# Mutations in a minibinder against a transglutaminase-like protein

The target is a transglutaminase-like domain-containing protein from Flavobacteriaceae.

Target sequence: MRILGLTLFLWITYSVSAQQSDFKDFNFKKVDFVAKNYKAKRLYDLNNITYNLTKDFDTEVEKFRAIFIWITHNISNDYKLYAKNSRKRKRFKDDSIKLEEWNSKFKKIIFKKLIRKKRTICTGYAYLLKEMSDVIGVKAEIVHGFGKTAEVDVEKLEDPNHSWNVVNLNGKWYLCDPTWAAGISYPDKGKFVFSFNDGLFLTDPNLFIYNHFPIYEQYTLLPKPPSLKEFAHFPLLYSDSYTLLESHIAPKEMHQEIVQNDVFQFEYKLASAVKIEDQAFKLVTVSSVMEKTYKPEVSMNGQQVILKHQFKRRGFYDVHIYMNDSIIASYTFNIKKAP

Starting binder: DEDDINPQFRFYRFHKDEIIDFWKKQFGSTSGLKEFLDQLFQYLNSVDFDDTDDEDEENAQLRAALEKFLESYFPGDKDRQAKFLEFLMKILGD

Structure prediction before any mutation:
């Protein structure tokens, strides 16, 4: 007796990056218009909210886009709530009973505030996206992990500090971050400003990995996931990288050791719709004693950009790359004396 | 299947056991719980709440809305209305 045809499901290894360009033939203008103009004062009836957002659209991606746009334009990030949780978790980190009691209480607090005030933190954004996706029959999961920003040393974190989503669209898994897409938090002022970042919708896994390290490596959506140590040593990408870049190519590591008078090369692939003039590229070096702005040598070929700069002064520097007055990436350089 | 009770109820999943236990105490089974939650959340979503930064005023508006709903849903049953009001304010209020 012969066992016929094991149909091998070919997506156990995903070699082609899942990204927004998979849907380049879709026009989201109507979807975004409907979602931006839909208002709900309270979130008691999530089914009705989700129905009204999605009823005019037939495809999974259009329905999911409506949900994503609505969340990112209507739900505010509450940094004070995040900070409160961080203080409590630090206080109770050596008392597992009190920590679990706090975790349970805090989940209730964040969801009540989400429903009544449309304010939340990353876990609330990720849960809301999942719950609204479930209403329309789109598979989405919450991903917990480490979020890397200028103010976070991920090697010093004992616990995950961020949550985002994976979503299944037409049988393929995609990455998104509704929290970072919604806007910018200013902790010093206790303020959140809506500033939609479309680059955090169905993001290329090869770009997303620079700022997002999931607890479970399958959620990287990469055939060869990095280790946490490798992730911590990636260059720091800033939020405008997700709109200006298709990929970060070189250097692959944050820290560089070079010798005085070495010419160093930075390499990027711009997003296909982005045009940047040569004079809009800047390189800023920062040390304990000085900050200096340079115009790097620019070579562009299609979307590929190569920036070259000769480092003449020895010492330790932060190096910041700017495009159109937006900071894109940061690196650290140890420039050693010439032999 | 508990997931069939109310799809919106998944959003409140951290209160799920409390809500089920409370309802079973009142009625002996989960019968009718789905219909109750559907009507409750549809009603609350229809209420024109005034925006305010005052938590006491927000809670007062919620309490007033719940009182009105419970009188409609359990007409004349003041004891049941009071028990449900206390419970729902615990779940939905601050």
């Amino acid at each position: 007796m012969r066992i016929l045809g094991l149909t091998l499901f070919l997506w156990i290894t995903y070699s082609v990056s899942a990204q927004q360009s998979d849907f380049k033939d879709f026009n989201f203008k109507k979807v975004d218009f409907v979602a931006k103009n839909y208002k709900a004062k309270r979130l008691y009836d999530l089914n009705n909210i989700t129905y009204n957002l999605t009823k005019d659209f037939d495809t999974e991606v259009e329905k999911f886009r409506a949900i994503f746009i609505w969340i990112t334009h209507n739900i505010s990030n509450d940094y004070k709530l995040y900070a409160k949780n961080s203080r409590k978790r630090k206080r109770f980190k050596d008392d597992s009973i009190k920590l679990e009691e706090w975790n349970s209480k805090f989940k209730k607090i964040i969801f009540k505030k989400l429903i009544r005030k449309k304010r939340t933190i990353c876990t609330g954004y990720a849960y809301l996206l999942k719950e609204m996706s479930d209403v329309i029959g789109v598979k989405a999961e919450i991903v917990h992990g480490f979020g890397k920003t200028a103010e976070v040393d991920v090697e010093k974190l004992e616990d995950p500090n961020h949550s985002w989503n994976v979503v299944n669209l037409n049988g393929k898994w995609y990455l998104c971050d509704p929290t970072w897409a919604a806007g910018i938090s200013y902790p010093d002022k206790g303020k959140f400003v809506f500033s939609f970042n479309d680059g955090l919708f169905l993001t290329d896994p090869n770009l997303f990995i620079y700022n997002h390290f999931p607890i479970y490596e399958q959620y990287t959506l990469l055939p060869k996931p990095p280790s946490l140590k490798e992730f911590a040593h990636f260059p720091l990408l800033y939020s405008d990288s997700y709109t200006l870049l298709e990929s970060h190519i070189a250097p692959k590591e944050m820290h560089q050791e070079i010798v005085q008078n070495d010419v160093f090369q930075f390499e990027y692939k711009l997003a296909s719709a982005v045009k940047i003039e040569d004079q809009a590229f800047k390189l800023v070096t920062v040390s304990s004693v000085m900050e200096k702005t340079y115009k790097p040598e620019v070579s562009m070929n299609g979307q590929q950009v190569i920036l070259k700069h000769q480092f003449k002064r020895r010492g330790f520097y932060d190096v910041h790359i700017y495009m159109n007055d937006s900071i894109i990436a940061s690196y650290t350089f140890n420039i050693k004396k010439a032999p | 299947d508990e997931d069939d009770i109310n799809p919106q109820f998944r959003f409140y999943r951290f209160h799920k056991d409390e809500i089920i236990d409370f309802w079973k105490k009142q009625f002996g089974s989960t019968s009718g719980l789905k219909e109750f939650l559907d009507q409750l959340f549809q009603y609350l979503n229809s209420v024109d709440f005034d925006d305010t930064d005052d938590e006491d005023e927000e809670n007062a508006q919620l309490r007033a809305a719940l009182e009105k709903f419970l009188e409609s849903y359990f007409p004349g049953d003041k004891d049941r209305q009071a028990k449900f009001l206390e419970f729902l304010m615990k779940i939905l209020g601050d």

All structures and binding effects here are computational predictions, not experimental measurements.

1. Binder Phe14 rests on target Lys107 and Phe111, and binder Leu44 on target Tyr44. How does a variant with Phe14 to Met and Leu44 to Ile fare against the starting design?

Prediction: Worse, with no reliable placement on the target. Both side chains remain hydrophobic, so their shape may matter. The start remains the running best.

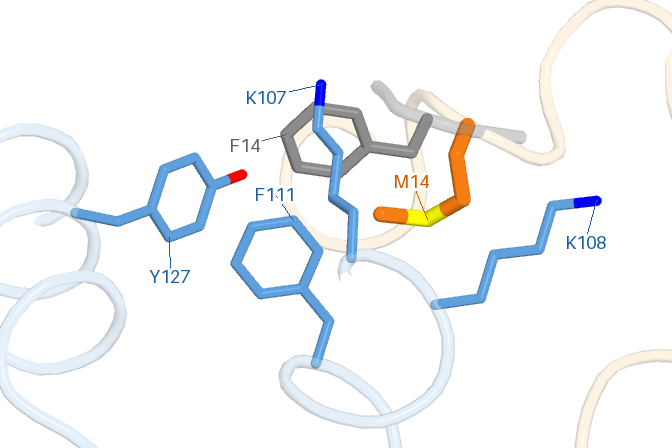
Phe14 to Met near target Lys107, Lys108, Phe111 and Tyr127, with the old side chain gray, the new one orange and target residues blue. Throughout, dashed lines are the polar contacts of just the one model drawn; a bond that most other predictions lack is treated as absent in the text.

2. Binder Glu58 forms salt bridges with target Arg42, Arg116 and Lys117. Does Glu58 to Ala, together with Phe14 to Glu, impair binding?

Prediction: Yes, and the binder's position becomes uncertain. Alanine cannot pair with this basic cluster, a plausible cost, though the mutations are not separated. Neither is kept.

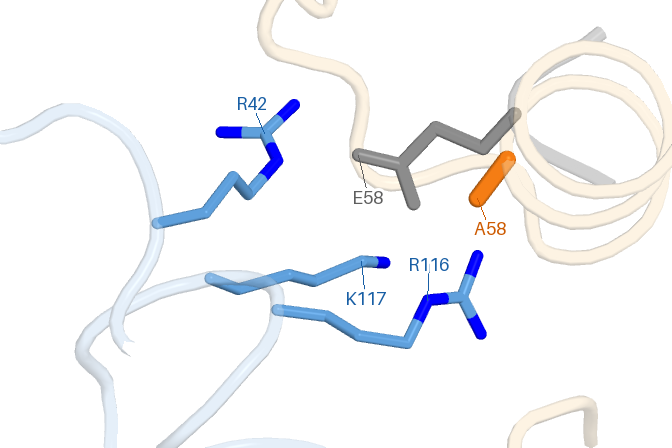
Glu58 to Ala near target Arg42, Arg116 and Lys117.

3. Binder Glu18 pairs with target Lys108, and binder Phe41 lies against target Tyr44. With Glu18 to Tyr and Phe41 to His, is binding less or more avid?

Prediction: Less avid, again without a dependable complex. Losing a complementary charge or a hydrophobic ring could each be responsible. The start stands.

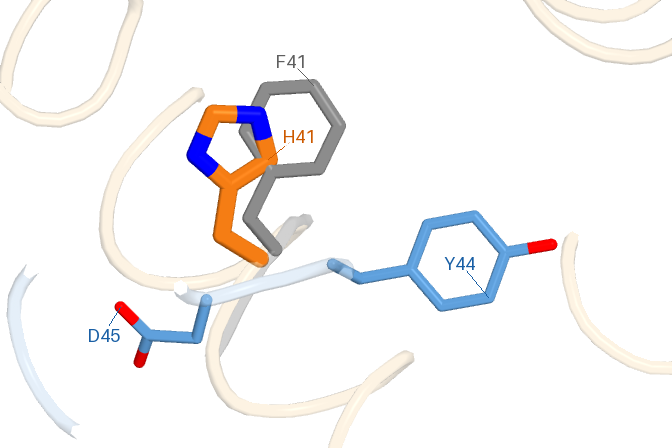
Phe41 to His near target Tyr44 and Asp45.

4. Binder loop residue Gln8 hydrogen-bonds to target Asp45, which binder Gln42 only grazes. How do Gln8 to Ala and Gln42 to His fare?

Prediction: Better. Ala8 just brushes target Tyr44, while His42 takes over hydrogen bonding to target Asp45. Binder Asn45 also gains a bond to the target backbone, perhaps helping the second helix settle. This becomes the running best.

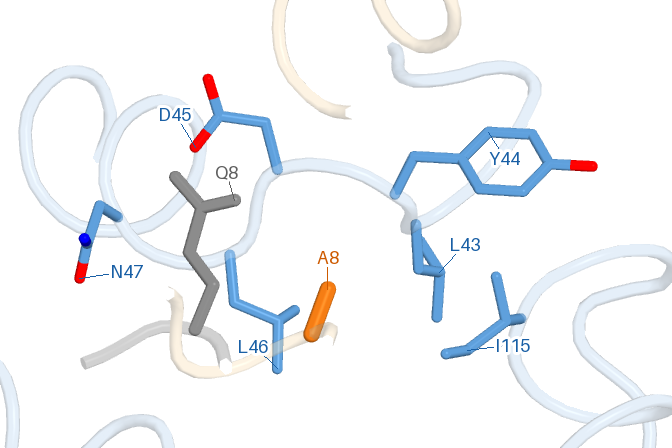
Gln8 to Ala beside target residues Leu43 through Asn47 and Ile115.

5. Binder Arg10, in the first helix, pairs with target Glu131 and Asp134. Binder Asn45 hydrogen-bonds to the backbone of target Tyr44 and Asp45. Do Arg10 to Leu and Asn45 to Asp impair binding?

Prediction: No, they improve it greatly. The binder shifts, and Leu10 settles against target Leu46, Leu114, Ile115, Leu128 and Glu131, largely displacing binder Phe11. Binder Asp45 preserves the backbone bonds. Leucine probably suits this mostly hydrophobic pocket, although either mutation could contribute. Both carry forward.

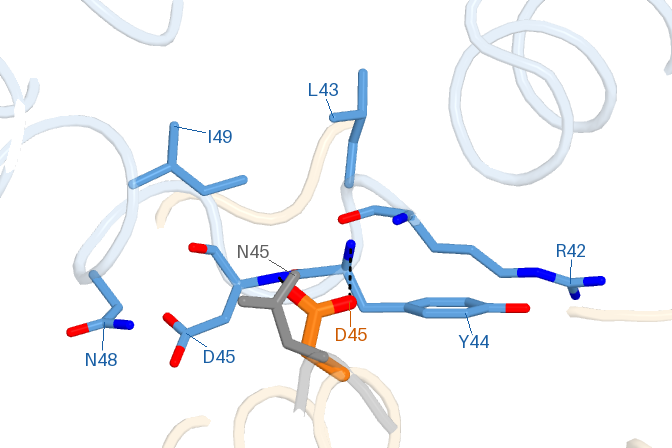
Asn45 to Asp beside target Arg42, Leu43, Tyr44 and Asp45.

6. Binder Leu62 skims target Tyr44 and Arg116, while binder Ile91 has no lasting target contact. With Leu62 to Ile and Ile91 to Glu, is binding less or more avid?

Prediction: Much less avid. Ile62 meets target Arg116 and Glu91 grazes Lys108, but binder Phe9 and Phe11 lose target Ile115. A charge at 91 might disturb the binder's own helix packing. Both are dropped.

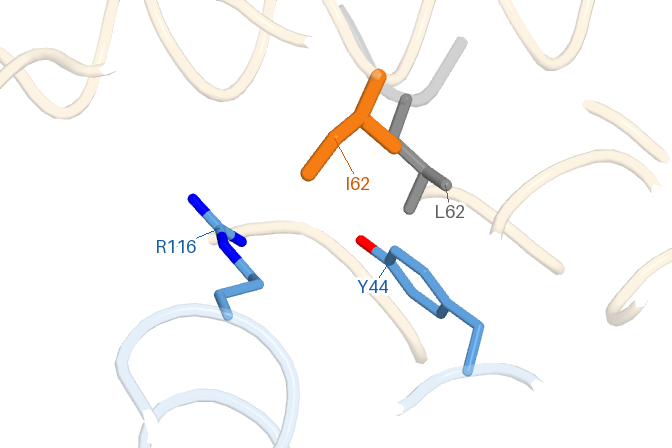
Leu62 to Ile near target Tyr44 and Arg116.

7. Binder Phe9 touches target Tyr44 and Ile115, binder His42 bonds to target Asp45, binder Leu44 contacts target Tyr44, and binder Asp94 pairs with target Lys112. How does combining Phe9 to Tyr, His42 to Met, Leu44 to Arg and Asp94 to Glu fare?

Prediction: Far worse, with no trustworthy binding arrangement. Putting arginine at a hydrophobic contact is one suspect among several. The running best is unchanged.

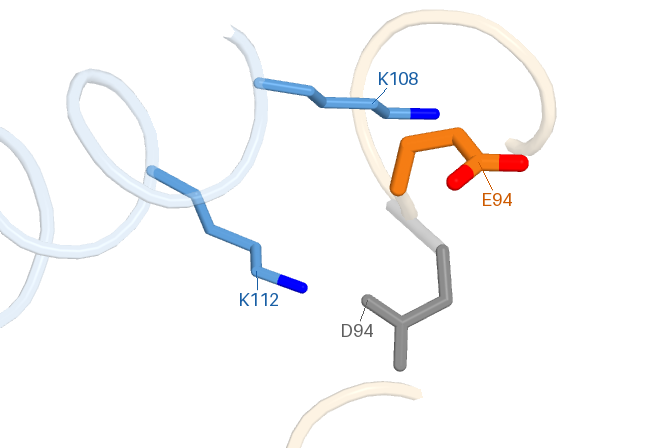
Asp94 to Glu near target Lys108 and Lys112, with the variant overlaid on the earlier design's pose.

8. Binder Leu92, in the last helix, hydrogen-bonds through its backbone to target Arg116. Does Leu92 to Tyr, together with Asp94 to Glu, impair binding?

Prediction: Yes. The backbone bond survives, but Glu94 loses the salt bridge to target Lys112. The longer acid may position its charge less well. Neither is kept.

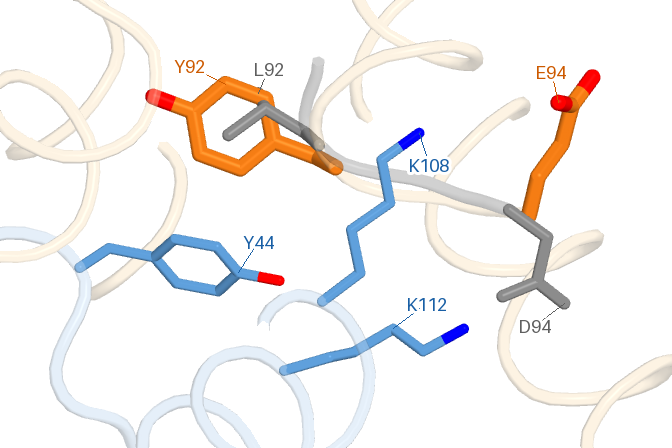
Leu92 to Tyr and Asp94 to Glu with target Tyr44, Lys108 and Lys112.

9. Binder Phe14 now leans on target Lys107, and Leu62 still skims target Tyr44 and Arg116. With Phe14 to Met and Leu62 to Asn, is binding less or more avid?

Prediction: Less avid. Met14 moves onto target Phe111 and Lys112, and Asn62 hydrogen-bonds to target Arg42. However, binder Phe9, Leu10 and Phe11 each give up hydrophobic contact, which may outweigh those gains. The variant is set aside.

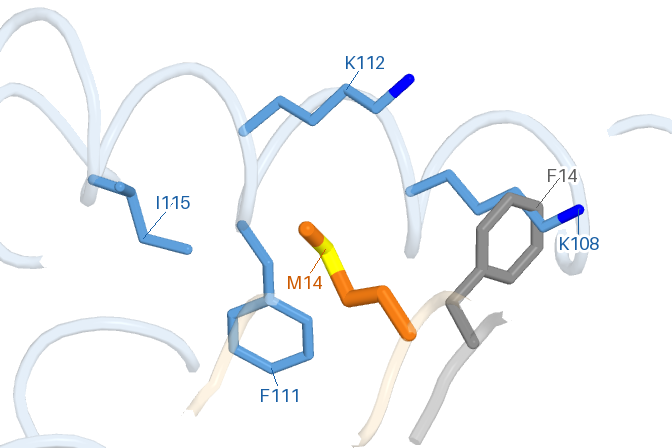
Phe14 to Met near target Lys108, Phe111, Lys112 and Ile115, with the old binder overlaid on the new pose.

10. Binder Phe11 lies along target Lys108, Phe111, Lys112 and Ile115, with Phe14 still on Lys107. How do Phe11 to Leu and Phe14 to Glu fare?

Prediction: Better. Leu11 keeps the same neighbors, Glu14 adds a salt bridge to target Lys107, and binder Ala8 gains a backbone bond with target Leu46. Charge pairing likely helps, though Glu14 also appeared in the weaker variant 2, so context matters. This is the new running best.

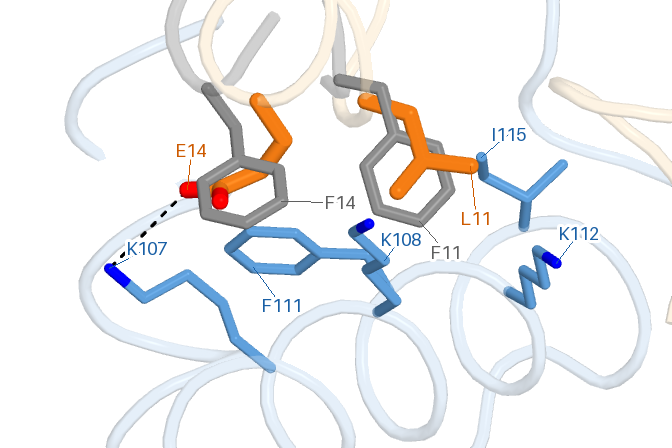
Phe11 to Leu and Phe14 to Glu against target Lys107, Lys108, Phe111, Lys112 and Ile115.

11. Binder Ala8 nestles against target Leu46 and Asn47, and binder Arg13 pairs with target Glu131. Do Ala8 to Phe and Arg13 to Tyr impair binding?

Prediction: Yes, severely. Phe8 reaches target Leu43, Leu46, Ile115 and Tyr127 but loses the backbone bond, and Tyr13 merely brushes Tyr127. The salt bridge is gone, and the bulky ring at 8 seems to dislodge binder Phe9 and Leu10. Both are discarded.

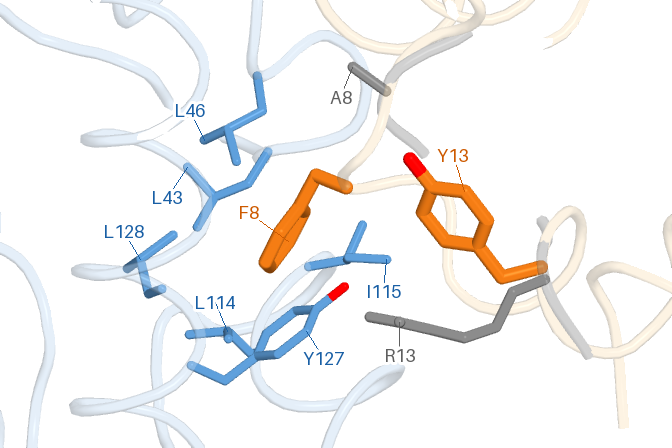
Ala8 to Phe and Arg13 to Tyr near target Leu43, Leu46, Ile115 and Tyr127, with the old binder overlaid on the new pose.

12. Binder His15 rests on target Lys108, and Leu92 retains its backbone bond to target Arg116. With His15 to Tyr and Leu92 to Trp, is binding less or more avid?

Prediction: Less avid. Both contacts persist, and binder Ala8 slips off target Asn47, too little to explain the result. The running best stays.

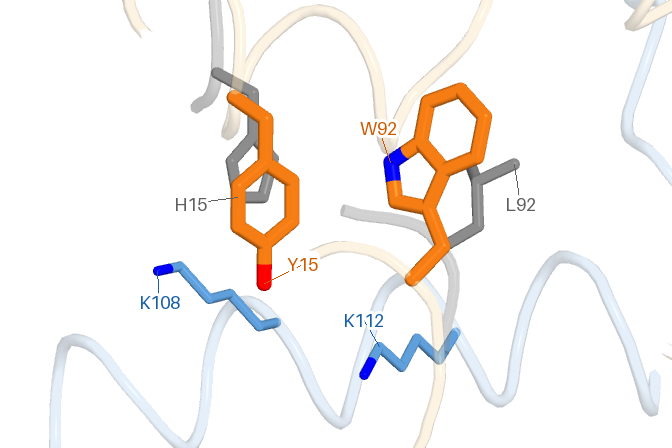
Leu92 to Trp and His15 to Tyr with target Lys108 and Lys112.

13. Binder Ile5 has no steady partner, while Phe9 touches target Tyr44 and Ile115. His42 and Leu92 still bond to target Asp45 and Arg116, respectively. How does combining Ile5 to Leu, Phe9 to Asn, His42 to Ser and Leu92 to Phe fare?

Prediction: Better. Asn9 hydrogen-bonds to the backbone of target Tyr44 and, through its own backbone, to target Glu131. Leu5 stays free, Ser42 only grazes target Asp45, and Phe92 keeps the Arg116 bond. Asn9 may anchor the loop, but its effect is not isolated. All four carry forward.

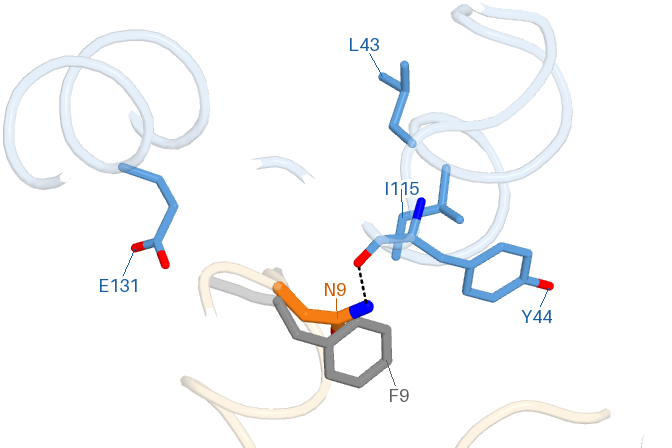
Phe9 to Asn among target Leu43, Tyr44, Ile115 and Glu131.

14. Binder Phe41 presses on target Tyr44 and Asp45, and Phe92 bonds through its backbone to target Arg116. Do Phe41 to Lys and Phe92 to Gln impair binding?

Prediction: Yes, severely, leaving no reliable placement. Exchanging these rings for polar side chains could weaken both the Tyr44 contact and the binder's fold. Neither is kept.

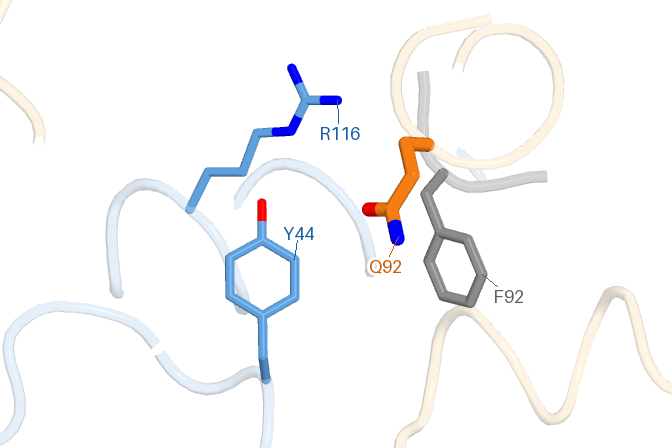
Phe92 to Gln near target Tyr44 and Arg116.

15. Binder Val47 makes no steady target contact, while Glu58 pairs with target Arg42 and Lys117. With Val47 to Ala and Glu58 to Ala, is binding less or more avid?

Prediction: Less avid. Ala47 remains out of contact, and Ala58 only brushes target Arg116. The lost salt bridges are the likeliest cause, consistent with variant 2. Both are dropped.

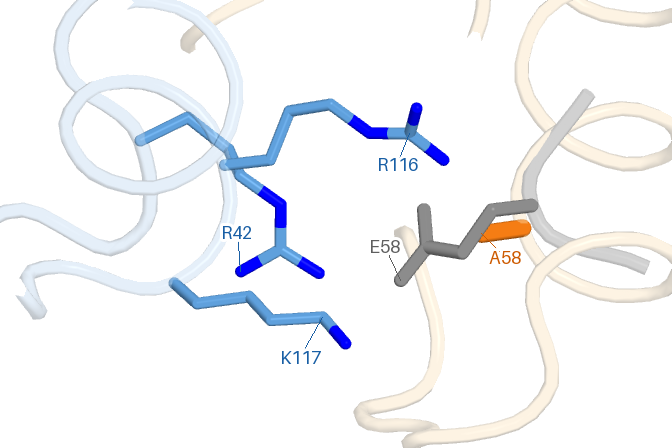
Glu58 to Ala beside target Arg42, Arg116 and Lys117.

The overall best is variant 13, predicted to bind far better than the start and with a confidently modelled interface.

Final binder: DEDDLNPANLLYREHKDEIIDFWKKQFGSTSGLKEFLDQLFSYLDSVDFDDTDDEDEENAQLRAALEKFLESYFPGDKDRQAKFLEFLMKIFGD

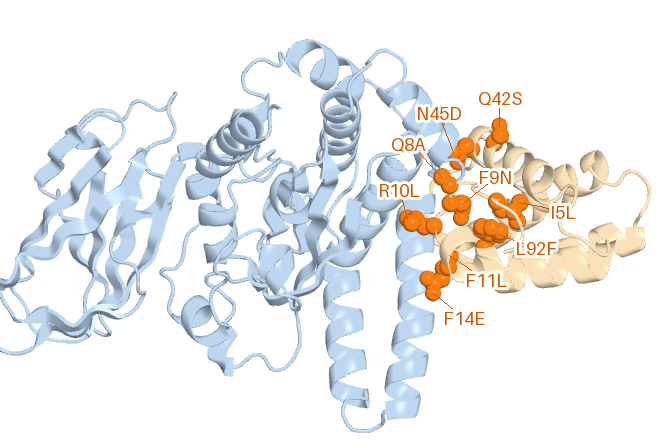
The final complex, with the target pale blue, the binder pale orange and side chains that differ from the start as orange spheres.

The predictions favor leucines at binder positions 10 and 11, covering the target's hydrophobic surface around Phe111, Leu114, Ile115 and Leu128. Just before them, a small Ala8 and a polar Asn9 bond to the backbone of target Leu46 and Tyr44. Target Tyr44 is also met by the binder's hydrophobic Phe41 and Leu44, with binder Asp45 bonding to the backbone there.

Around this center, the predictions favor complementary charges: binder Arg13 for target Glu131, Glu14 for Lys107, Asp48 for Lys41, Glu58 for Arg42 and Lys117, and Asp94 for Lys112. Since every mutation came with others, these preferences are inferences. The changes to avoid appear to be bulk at binder position 8, polar side chains at 41, loss of charge at 13 or 58, added charge at 44 or 91, and a longer acid at 94.